# Substitutions in a minibinder against a DUF3135 domain-containing protein

The binder covered a largely helical surface of a DUF3135 domain-containing protein, where exposed tryptophans and aliphatic side chains lay among charged and polar ones. The design was an 85-residue minibinder that met this surface mainly through its third helix, with further contacts from its second. The structures and outcomes described here were all computed, and none was measured.

Target sequence: MPFKPPLTLEDLHEIQQRPPSAENTRRLLWEIKRMRSLLLRLDQVSCDLRRPSGLMGDIYDELMQHISAEPCVVERKEWTAEILEAPYKLRKGMGPR

Starting binder sequence: GEPNMPDEDLLRLLREAARIQSRVLTQPKEIDIEETVEELQAIAAEIRGDSPLAQKARKQVTNALLDLYNVKEDRAFAKELGEDQ

Co-folded model of the target and the binder:
Amino acid sequence: MPFKPPLTLEDLHEIQQRPPSAENTRRLLWEIKRMRSLLLRLDQVSCDLRRPSGLMGDIYDELMQHISAEPCVVERKEWTAEILEAPYKLRKGMGPR
Amino acid sequence: GEPNMPDEDLLRLLREAARIQSRVLTQPKEIDIEETVEELQAIAAEIRGDSPLAQKARKQVTNALLDLYNVKEDRAFAKELGEDQ
């Protein structure tokens, strides 16, 4: 799916200043989803990224640790691991393979 | 350990997983998630041995699953927020 347009700081201020609404809740949830999608993509390409030298390398390490700990990244990793490590569909009378 | 597969068989499985990944990326609204999981599981179950090509084929299956998860999450979010897919 294409990403929704990102919310600007001005958009967020306007949402904060108005009474809560279903429309604004939906806007915020879509913004969160957009950000989750970016993190999932970043995690997927991270193996091709090169660690910078010097102090920026330490910042890079901390950033990668935070990304790998994001709930969306952990959930995807667990889902794929469960699929690949689970026994292939068991049938009545069949044992594990 | 495990018997090694001929490279021809491993290349076929690698290409099958890559084709599934391409379909997931280019046709996300058309994909049946549960059926695609079963296809990828079947491919993974056929891969035998620890050769570099076998490892590459397993990685291709994993990459296809990563992309499939993105579709799964997109659909769950759209369903919860009331947008049809």

At the outset, binder V37, L65, L68, Y69 and K72 gathered around target W79. Farther along helix 3, binder F77, A78 and L81 lay against target W30. Between these groups, binder D67 and N70 hydrogen-bonded to target Q44 and R76, respectively, and binder E73 and D74 formed salt bridges with target K33.

Every substitution was made in the binder. Each round was built on and compared with the working design, the best one found up to that point.

## Round 1: A42G

A42G left predicted binding about the same. The alanine, in helix 2, had no steady contact with the target, and the glycine only grazed target Y88 and R91. Elsewhere, binder D67 gained a salt bridge to target R41, while binder D74 stopped packing against target K33. The methyl group appeared to matter little, and the starting design was retained.

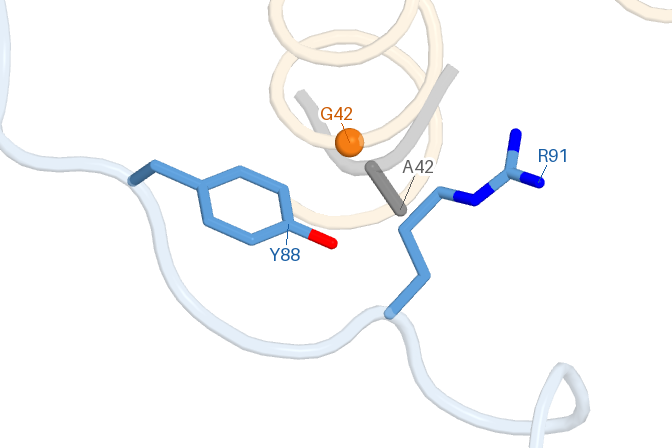
Binder A42G beside target Y88 and R91, with the old side chain in gray, the new one in orange and target residues in blue. Here and below, any dashes link polar atoms that lie close in one sampled model; the text goes by what most predictions agree on, which may be fewer bonds.

## Round 2: D74S and F77H

The variant with D74S and F77H scored below the working design. Both positions lay in helix 3. Serine gave up the aspartate's salt bridge to target K33 and barely reached its surroundings. Histidine still packed against target W30 and K33, and added packing and a backbone hydrogen bond at target L29. Binder D67 gained the bridge to target R41, but the hydrogen bonds to target Q44 and R76 were lost. The missing charge, the more polar ring or both may have been responsible, and neither substitution was kept.

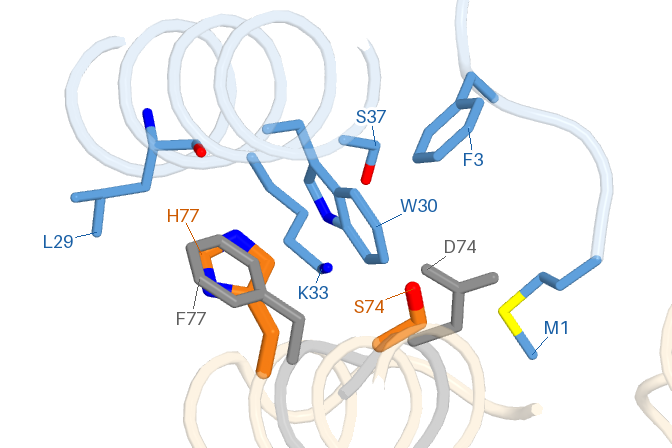
Binder D74S and F77H with target M1, F3, L29, W30, K33 and S37.

## Round 3: A42G and L66K

Together, A42G and L66K gave a better predicted binder. Glycine again only brushed target Y88 and R91. In helix 3, K66 packed against target Q44 and R76 as the leucine had, while binder A78 eased away from target W30.

Because A42G alone had been neutral, L66K was the likelier source of the gain, although it was never tried separately. Lysine can pack through its methylene groups while leaving its charged tip in water, which may suit these polar neighbors better than leucine. No new salt bridge appeared to account for the result. Both substitutions entered the working design.

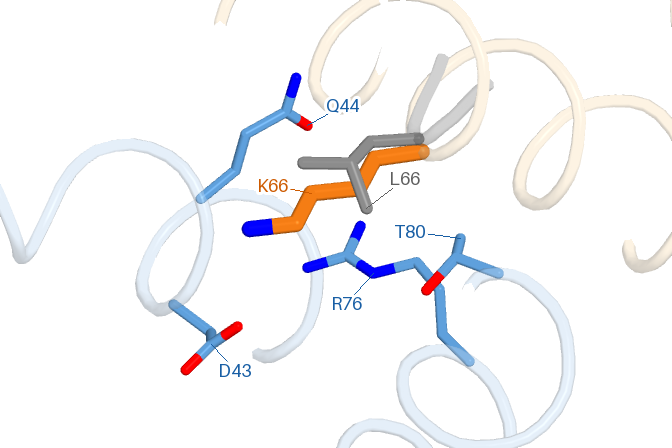
Binder L66K with target D43, Q44, R76 and T80.

## Round 4: L81M

L81M was predicted to strengthen binding. In the working design, this leucine near the end of helix 3 had packed against target L29 and W30. Methionine kept that packing, extended it to target R26 and formed a backbone hydrogen bond with the same arginine. Its longer, unbranched side chain probably followed the surface more closely.

Meanwhile, binder E73 lost its salt bridges to target K33 and R36, along with its unfavorable proximity to target E75. The substitution was carried forward.

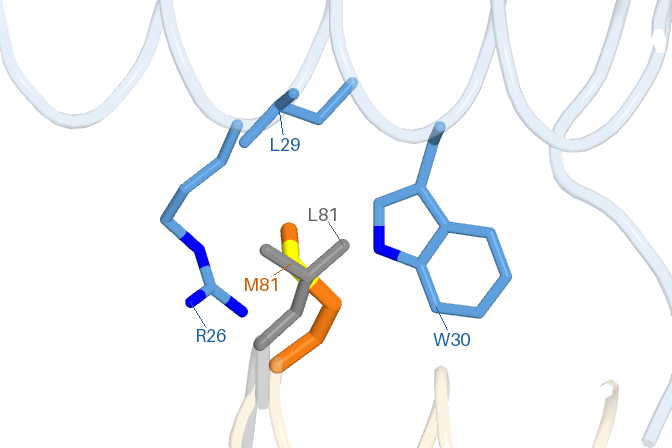
Binder L81M with target R26, L29 and W30.

## Round 5: N63S

With N63S, the design scored level with the working design. The asparagine, in helix 3, had made a backbone hydrogen bond with target Q44, whereas serine only skimmed that residue. The bond seemed dispensable, but the substitution offered no advantage and was dropped.

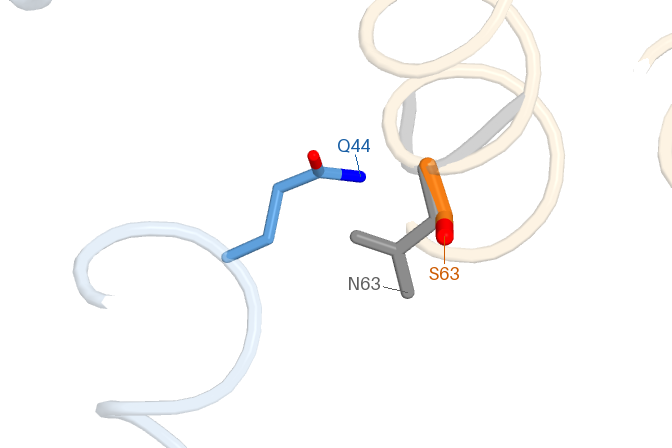
Binder N63S beside target Q44.

## Round 6: Y69R and F77L

The combination of Y69R and F77L was expected to be a far weaker binder. Arginine still lay against target R76 and W79, and leucine against target L29, W30 and K33. Nearby, binder N70 traded its hydrogen bond to target R76 for bonds to target K33 and S37, and binder A78 replaced binder M81 against target W30.

The substituted positions thus kept their partners but lost their aromatic rings. Arginine also placed a positive charge beside target R76, and leucine offered less flat surface to target W30. Either could have been costly, and the pair was discarded.

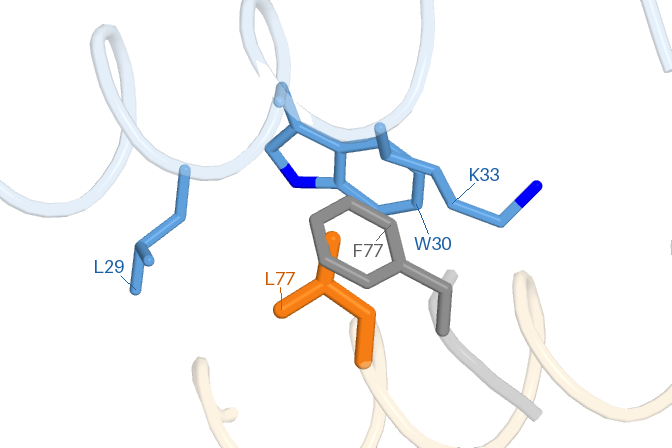
Binder F77L with target L29, W30 and K33.

## Round 7: F77Q

F77Q on its own scored far below the working design. Phenylalanine had covered target L29, W30 and K33. Glutamine hydrogen-bonded to the backbone of L29 but packed only against K33. A polar bond was apparently a poor exchange for burying the target's leucine and tryptophan, a reading consistent with the earlier histidine and leucine variants. F77 was retained.

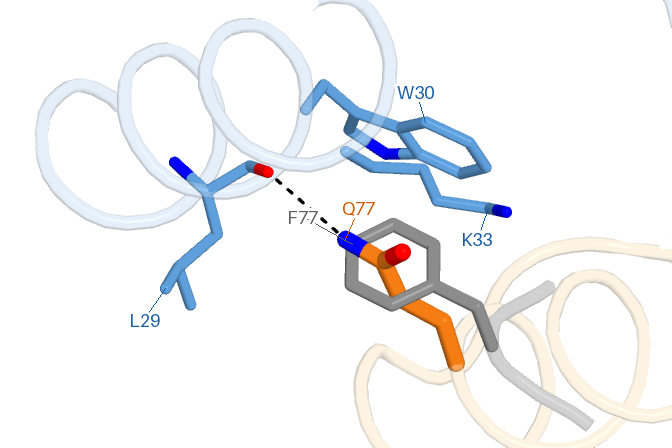
Binder F77Q with target L29, W30 and K33.

## Round 8: L68F and E73I

Introducing L68F and E73I produced a poorer predicted binder. Phenylalanine packed against target W79 as leucine had, and isoleucine, like the glutamate before it, scarcely reached target K33. The contacts did not explain the decline. A bulkier ring might have fitted less well, or a hydrophobic residue might have been ill suited to the charged surroundings of position 73. Neither was kept.

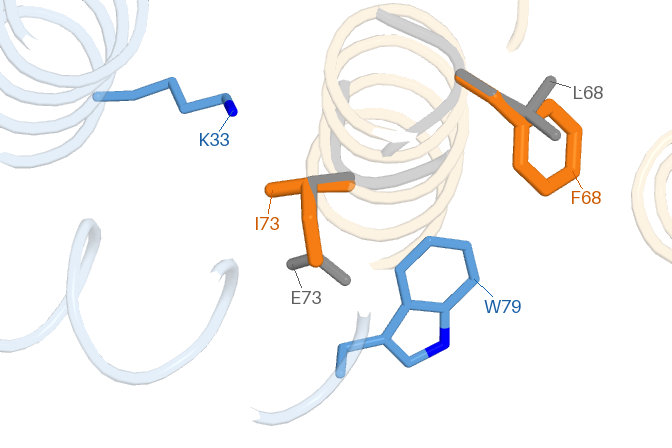
Binder L68F and E73I with target K33 and W79.

## Round 9: K72R

K72R made no appreciable difference to predicted binding. Both side chains lay against target W79 from helix 3. Each offers a long aliphatic stem and a positive end, features that suit a tryptophan ring, which may explain their equivalence. The lysine stayed.

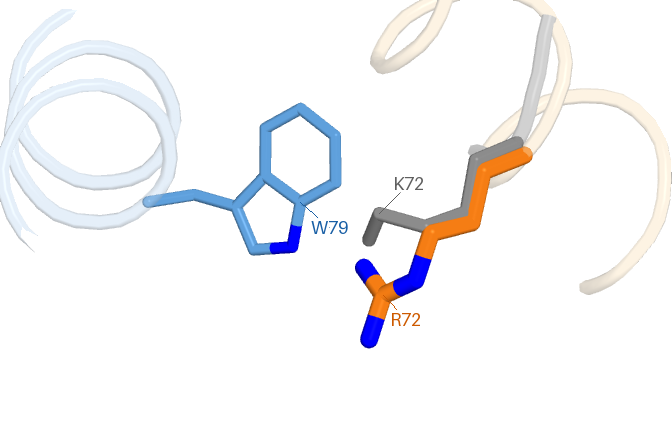
Binder K72R against target W79.

## Round 10: L68A and M81F

L68A with M81F was predicted to weaken binding. Alanine was too short to maintain the leucine's contact with target W79. Phenylalanine kept the backbone hydrogen bond to target R26 and the packing on L29, but no longer packed against R26 or W30. Binder L65 also lost contact with target T80, while binder E73 regained its salt bridges and its proximity to target E75. Reduced coverage of either tryptophan could have explained the outcome, and the working design was unchanged.

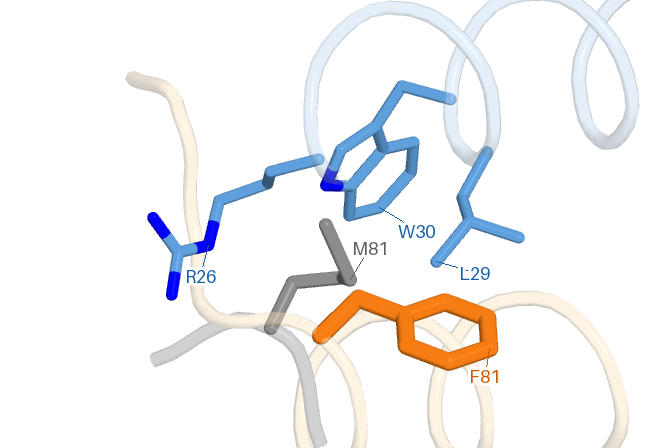
Binder M81F with target R26, L29 and W30.

## Round 11: A78V

The A78V variant scored about the same as the working design. Alanine had lain at the fringe of target M1 and W30, and valine made only glancing contact with W30, although binder D74 now packed against target M1. The extra bulk in helix 3 evidently found little to cover and was not adopted.

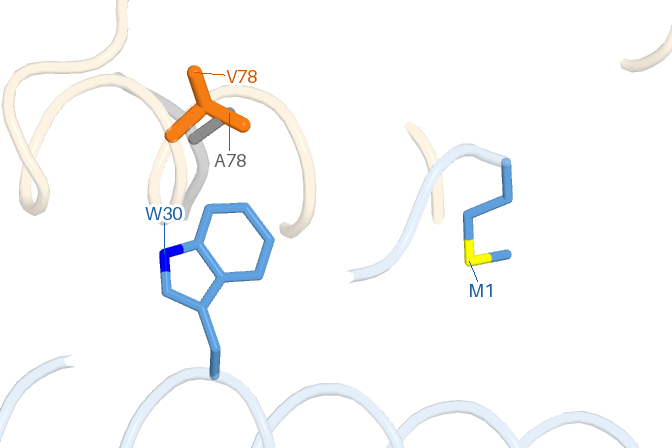
Binder A78V near target M1 and W30.

## Round 12: G42S

Predicted binding was essentially unchanged by G42S. Serine lost the glycine's faint contacts with target Y88 and R91, and binder D67 again bridged to target R41. Alanine, glycine and serine had now behaved alike, suggesting that this position contributed little. Glycine remained.

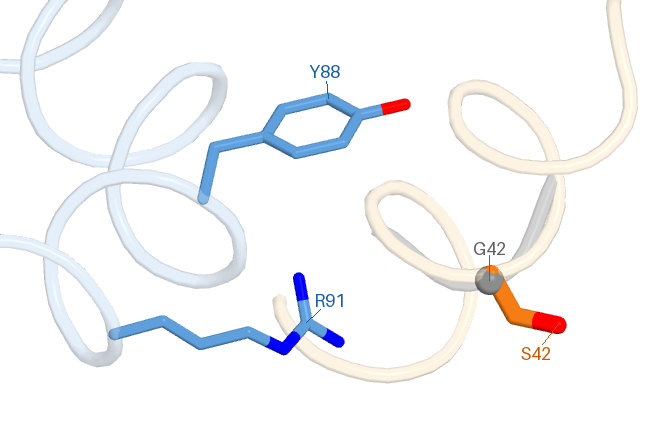
Binder G42S near target Y88 and R91.

## Round 13: V71A

V71A was predicted neither to strengthen nor to weaken binding. Although position 71 belonged to helix 3, neither valine nor alanine made steady contact with the target, so shortening the side chain probably removed nothing from the interface. Valine was kept.

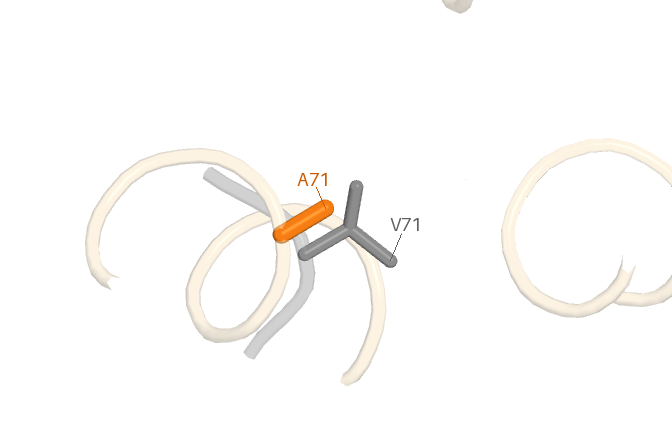
Binder V71A, with no target residue close enough to be drawn.

## Round 14: E38K

The charge reversal E38K yielded a comparable predicted binder. The glutamate, in helix 2, had just reached target Y88, and lysine had no steady partner. Charge seemed unimportant at this edge of the interface, and the substitution was set aside.

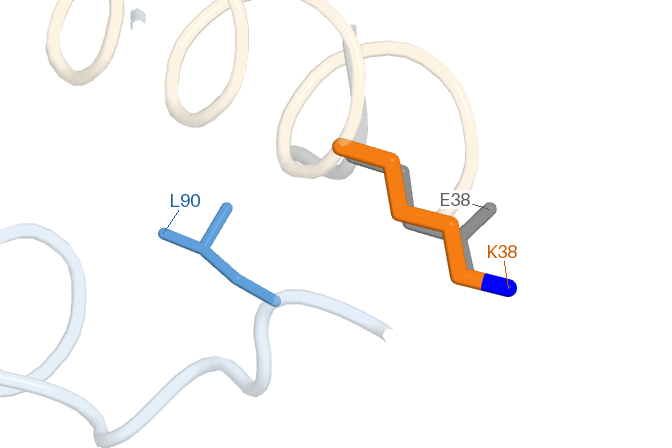
Binder E38K near target L90.

## Round 15: G42L and M81S

A design carrying G42L and M81S was expected to be a weaker binder. Leucine made no steady contact with the target. Serine preserved the backbone hydrogen bond to target R26 and still touched W30, but lost the methionine's packing against R26 and L29.

Given the earlier tolerance at position 42, M81S was the more plausible cause, though this round did not isolate it. The backbone bond had persisted with both phenylalanine and serine, suggesting that methionine's value lay in its side-chain fit. Neither substitution was carried forward.

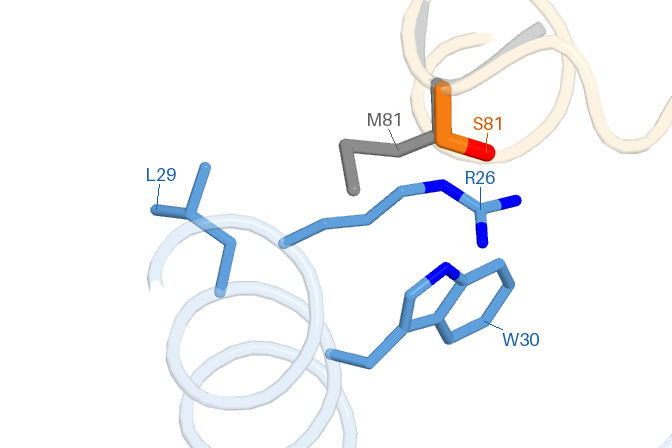
Binder M81S with target R26, L29 and W30.

## Round 16: A44E

A44E scored on a par with the working design. The alanine in helix 2 had hardly reached target L84, whereas the longer glutamate packed against it. A charged side chain probably gained little from meeting a leucine, and alanine was retained.

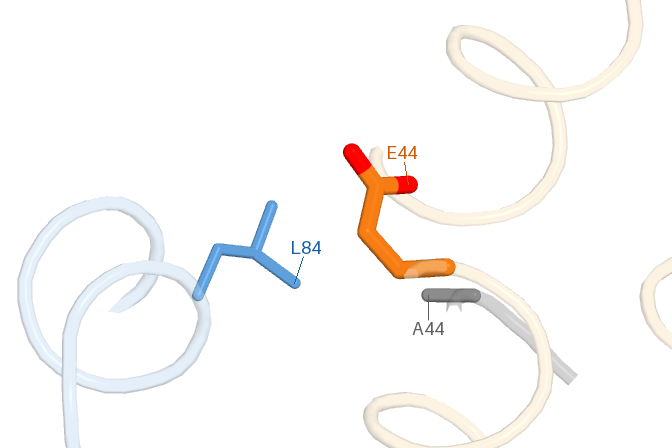
Binder A44E beside target L84.

## Round 17: Y69E and N70Y

Y69E and N70Y together made a far poorer predicted binder. Glutamate stayed against target R76 and W79 but formed no salt bridge with the arginine. The new tyrosine packed against target M1 and S37, giving up the asparagine's hydrogen bond to target R76. Binder D67 regained its bridge to target R41.

As in round 6, a large decline accompanied the loss of both the Y69 ring and the hydrogen bond from N70 to target R76. This pointed to their importance without separating their contributions. The pair was rejected.

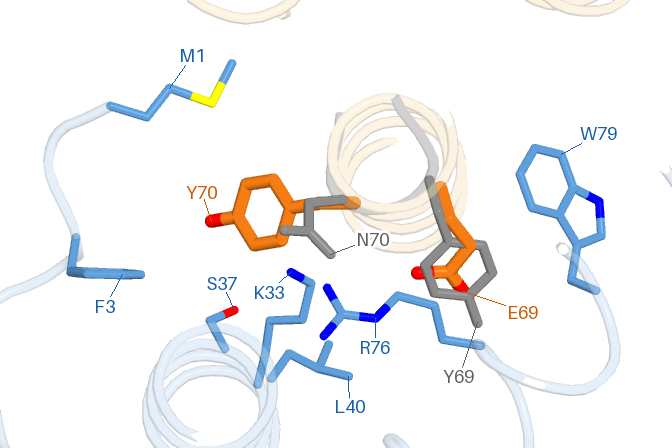
Binder Y69E and N70Y with target M1, F3, K33, S37, L40, R76 and W79.

## Round 18: E38N

E38N had little effect on predicted binding. Asparagine lost the glutamate's marginal contact with target Y88 and found no replacement. Acidic, basic and neutral residues had all performed similarly here, as would be expected of a peripheral position. Glutamate stayed.

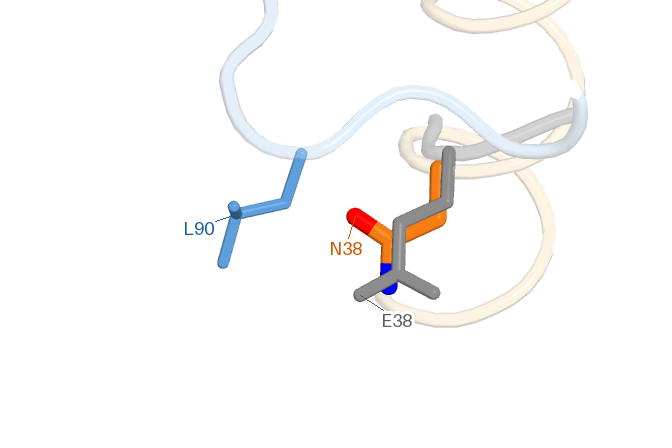
Binder E38N near target L90.

## Round 19: K29Y

The K29Y variant was expected to bind about as well as the working design. The lysine, in a binder loop, had no steady target contact. Tyrosine packed against target M1 and hydrogen-bonded to its backbone. Chain ends are often mobile, which may be why these contacts brought no benefit. The substitution was not kept.

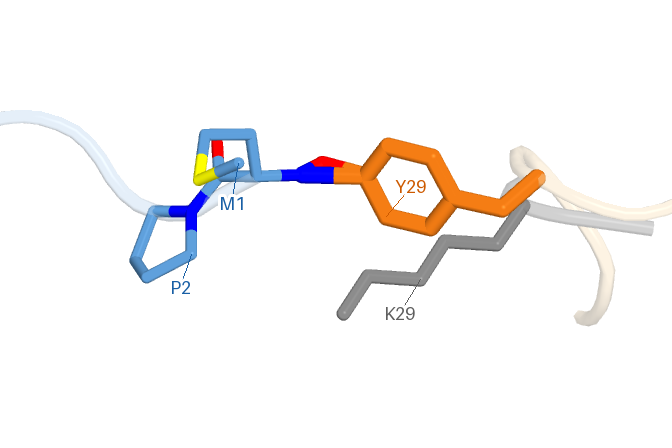
Binder K29Y with target M1 and P2.

## Final design

The best design was the one established in round 4, carrying A42G, L66K and L81M. It scored far above the starting design, and its interface was predicted with confidence.

Final binder sequence: GEPNMPDEDLLRLLREAARIQSRVLTQPKEIDIEETVEELQGIAAEIRGDSPLAQKARKQVTNALKDLYNVKEDRAFAKEMGEDQ

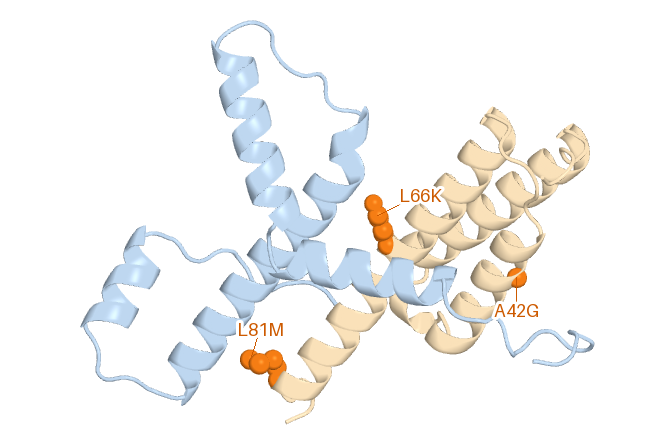
The whole final complex, with the target in pale blue, the binder in pale orange and side chains that differ from the start as orange spheres.

## What the predictions favored

The predictions favored a helix that covered both target W30 and target W79. At W30, the clearest preferences were for phenylalanine at binder position 77 and flexible, hydrophobic methionine at 81, which together also covered target R26, L29 and K33. At W79, the favored designs kept leucine at binder position 68, tyrosine at 69 and either lysine or arginine at 72. Binder V37 and L65 completed this patch but were never varied.

Between the tryptophans, the predictions favored polar side chains: lysine at binder position 66, N70 bonded to target R76, and D74 paired with target K33. The evidence for these, as for L68 and Y69, came from paired substitutions and was less direct.

Binder positions 29, 38, 42, 44, 63, 71 and 78 tolerated change, and added contacts at the periphery brought no predicted gain. The changes to avoid were a polar residue in place of F77 and, less certainly, removal of the Y69 ring, loss of the hydrogen bond to target R76, or a markedly smaller or bulkier side chain at binder position 68 or 81.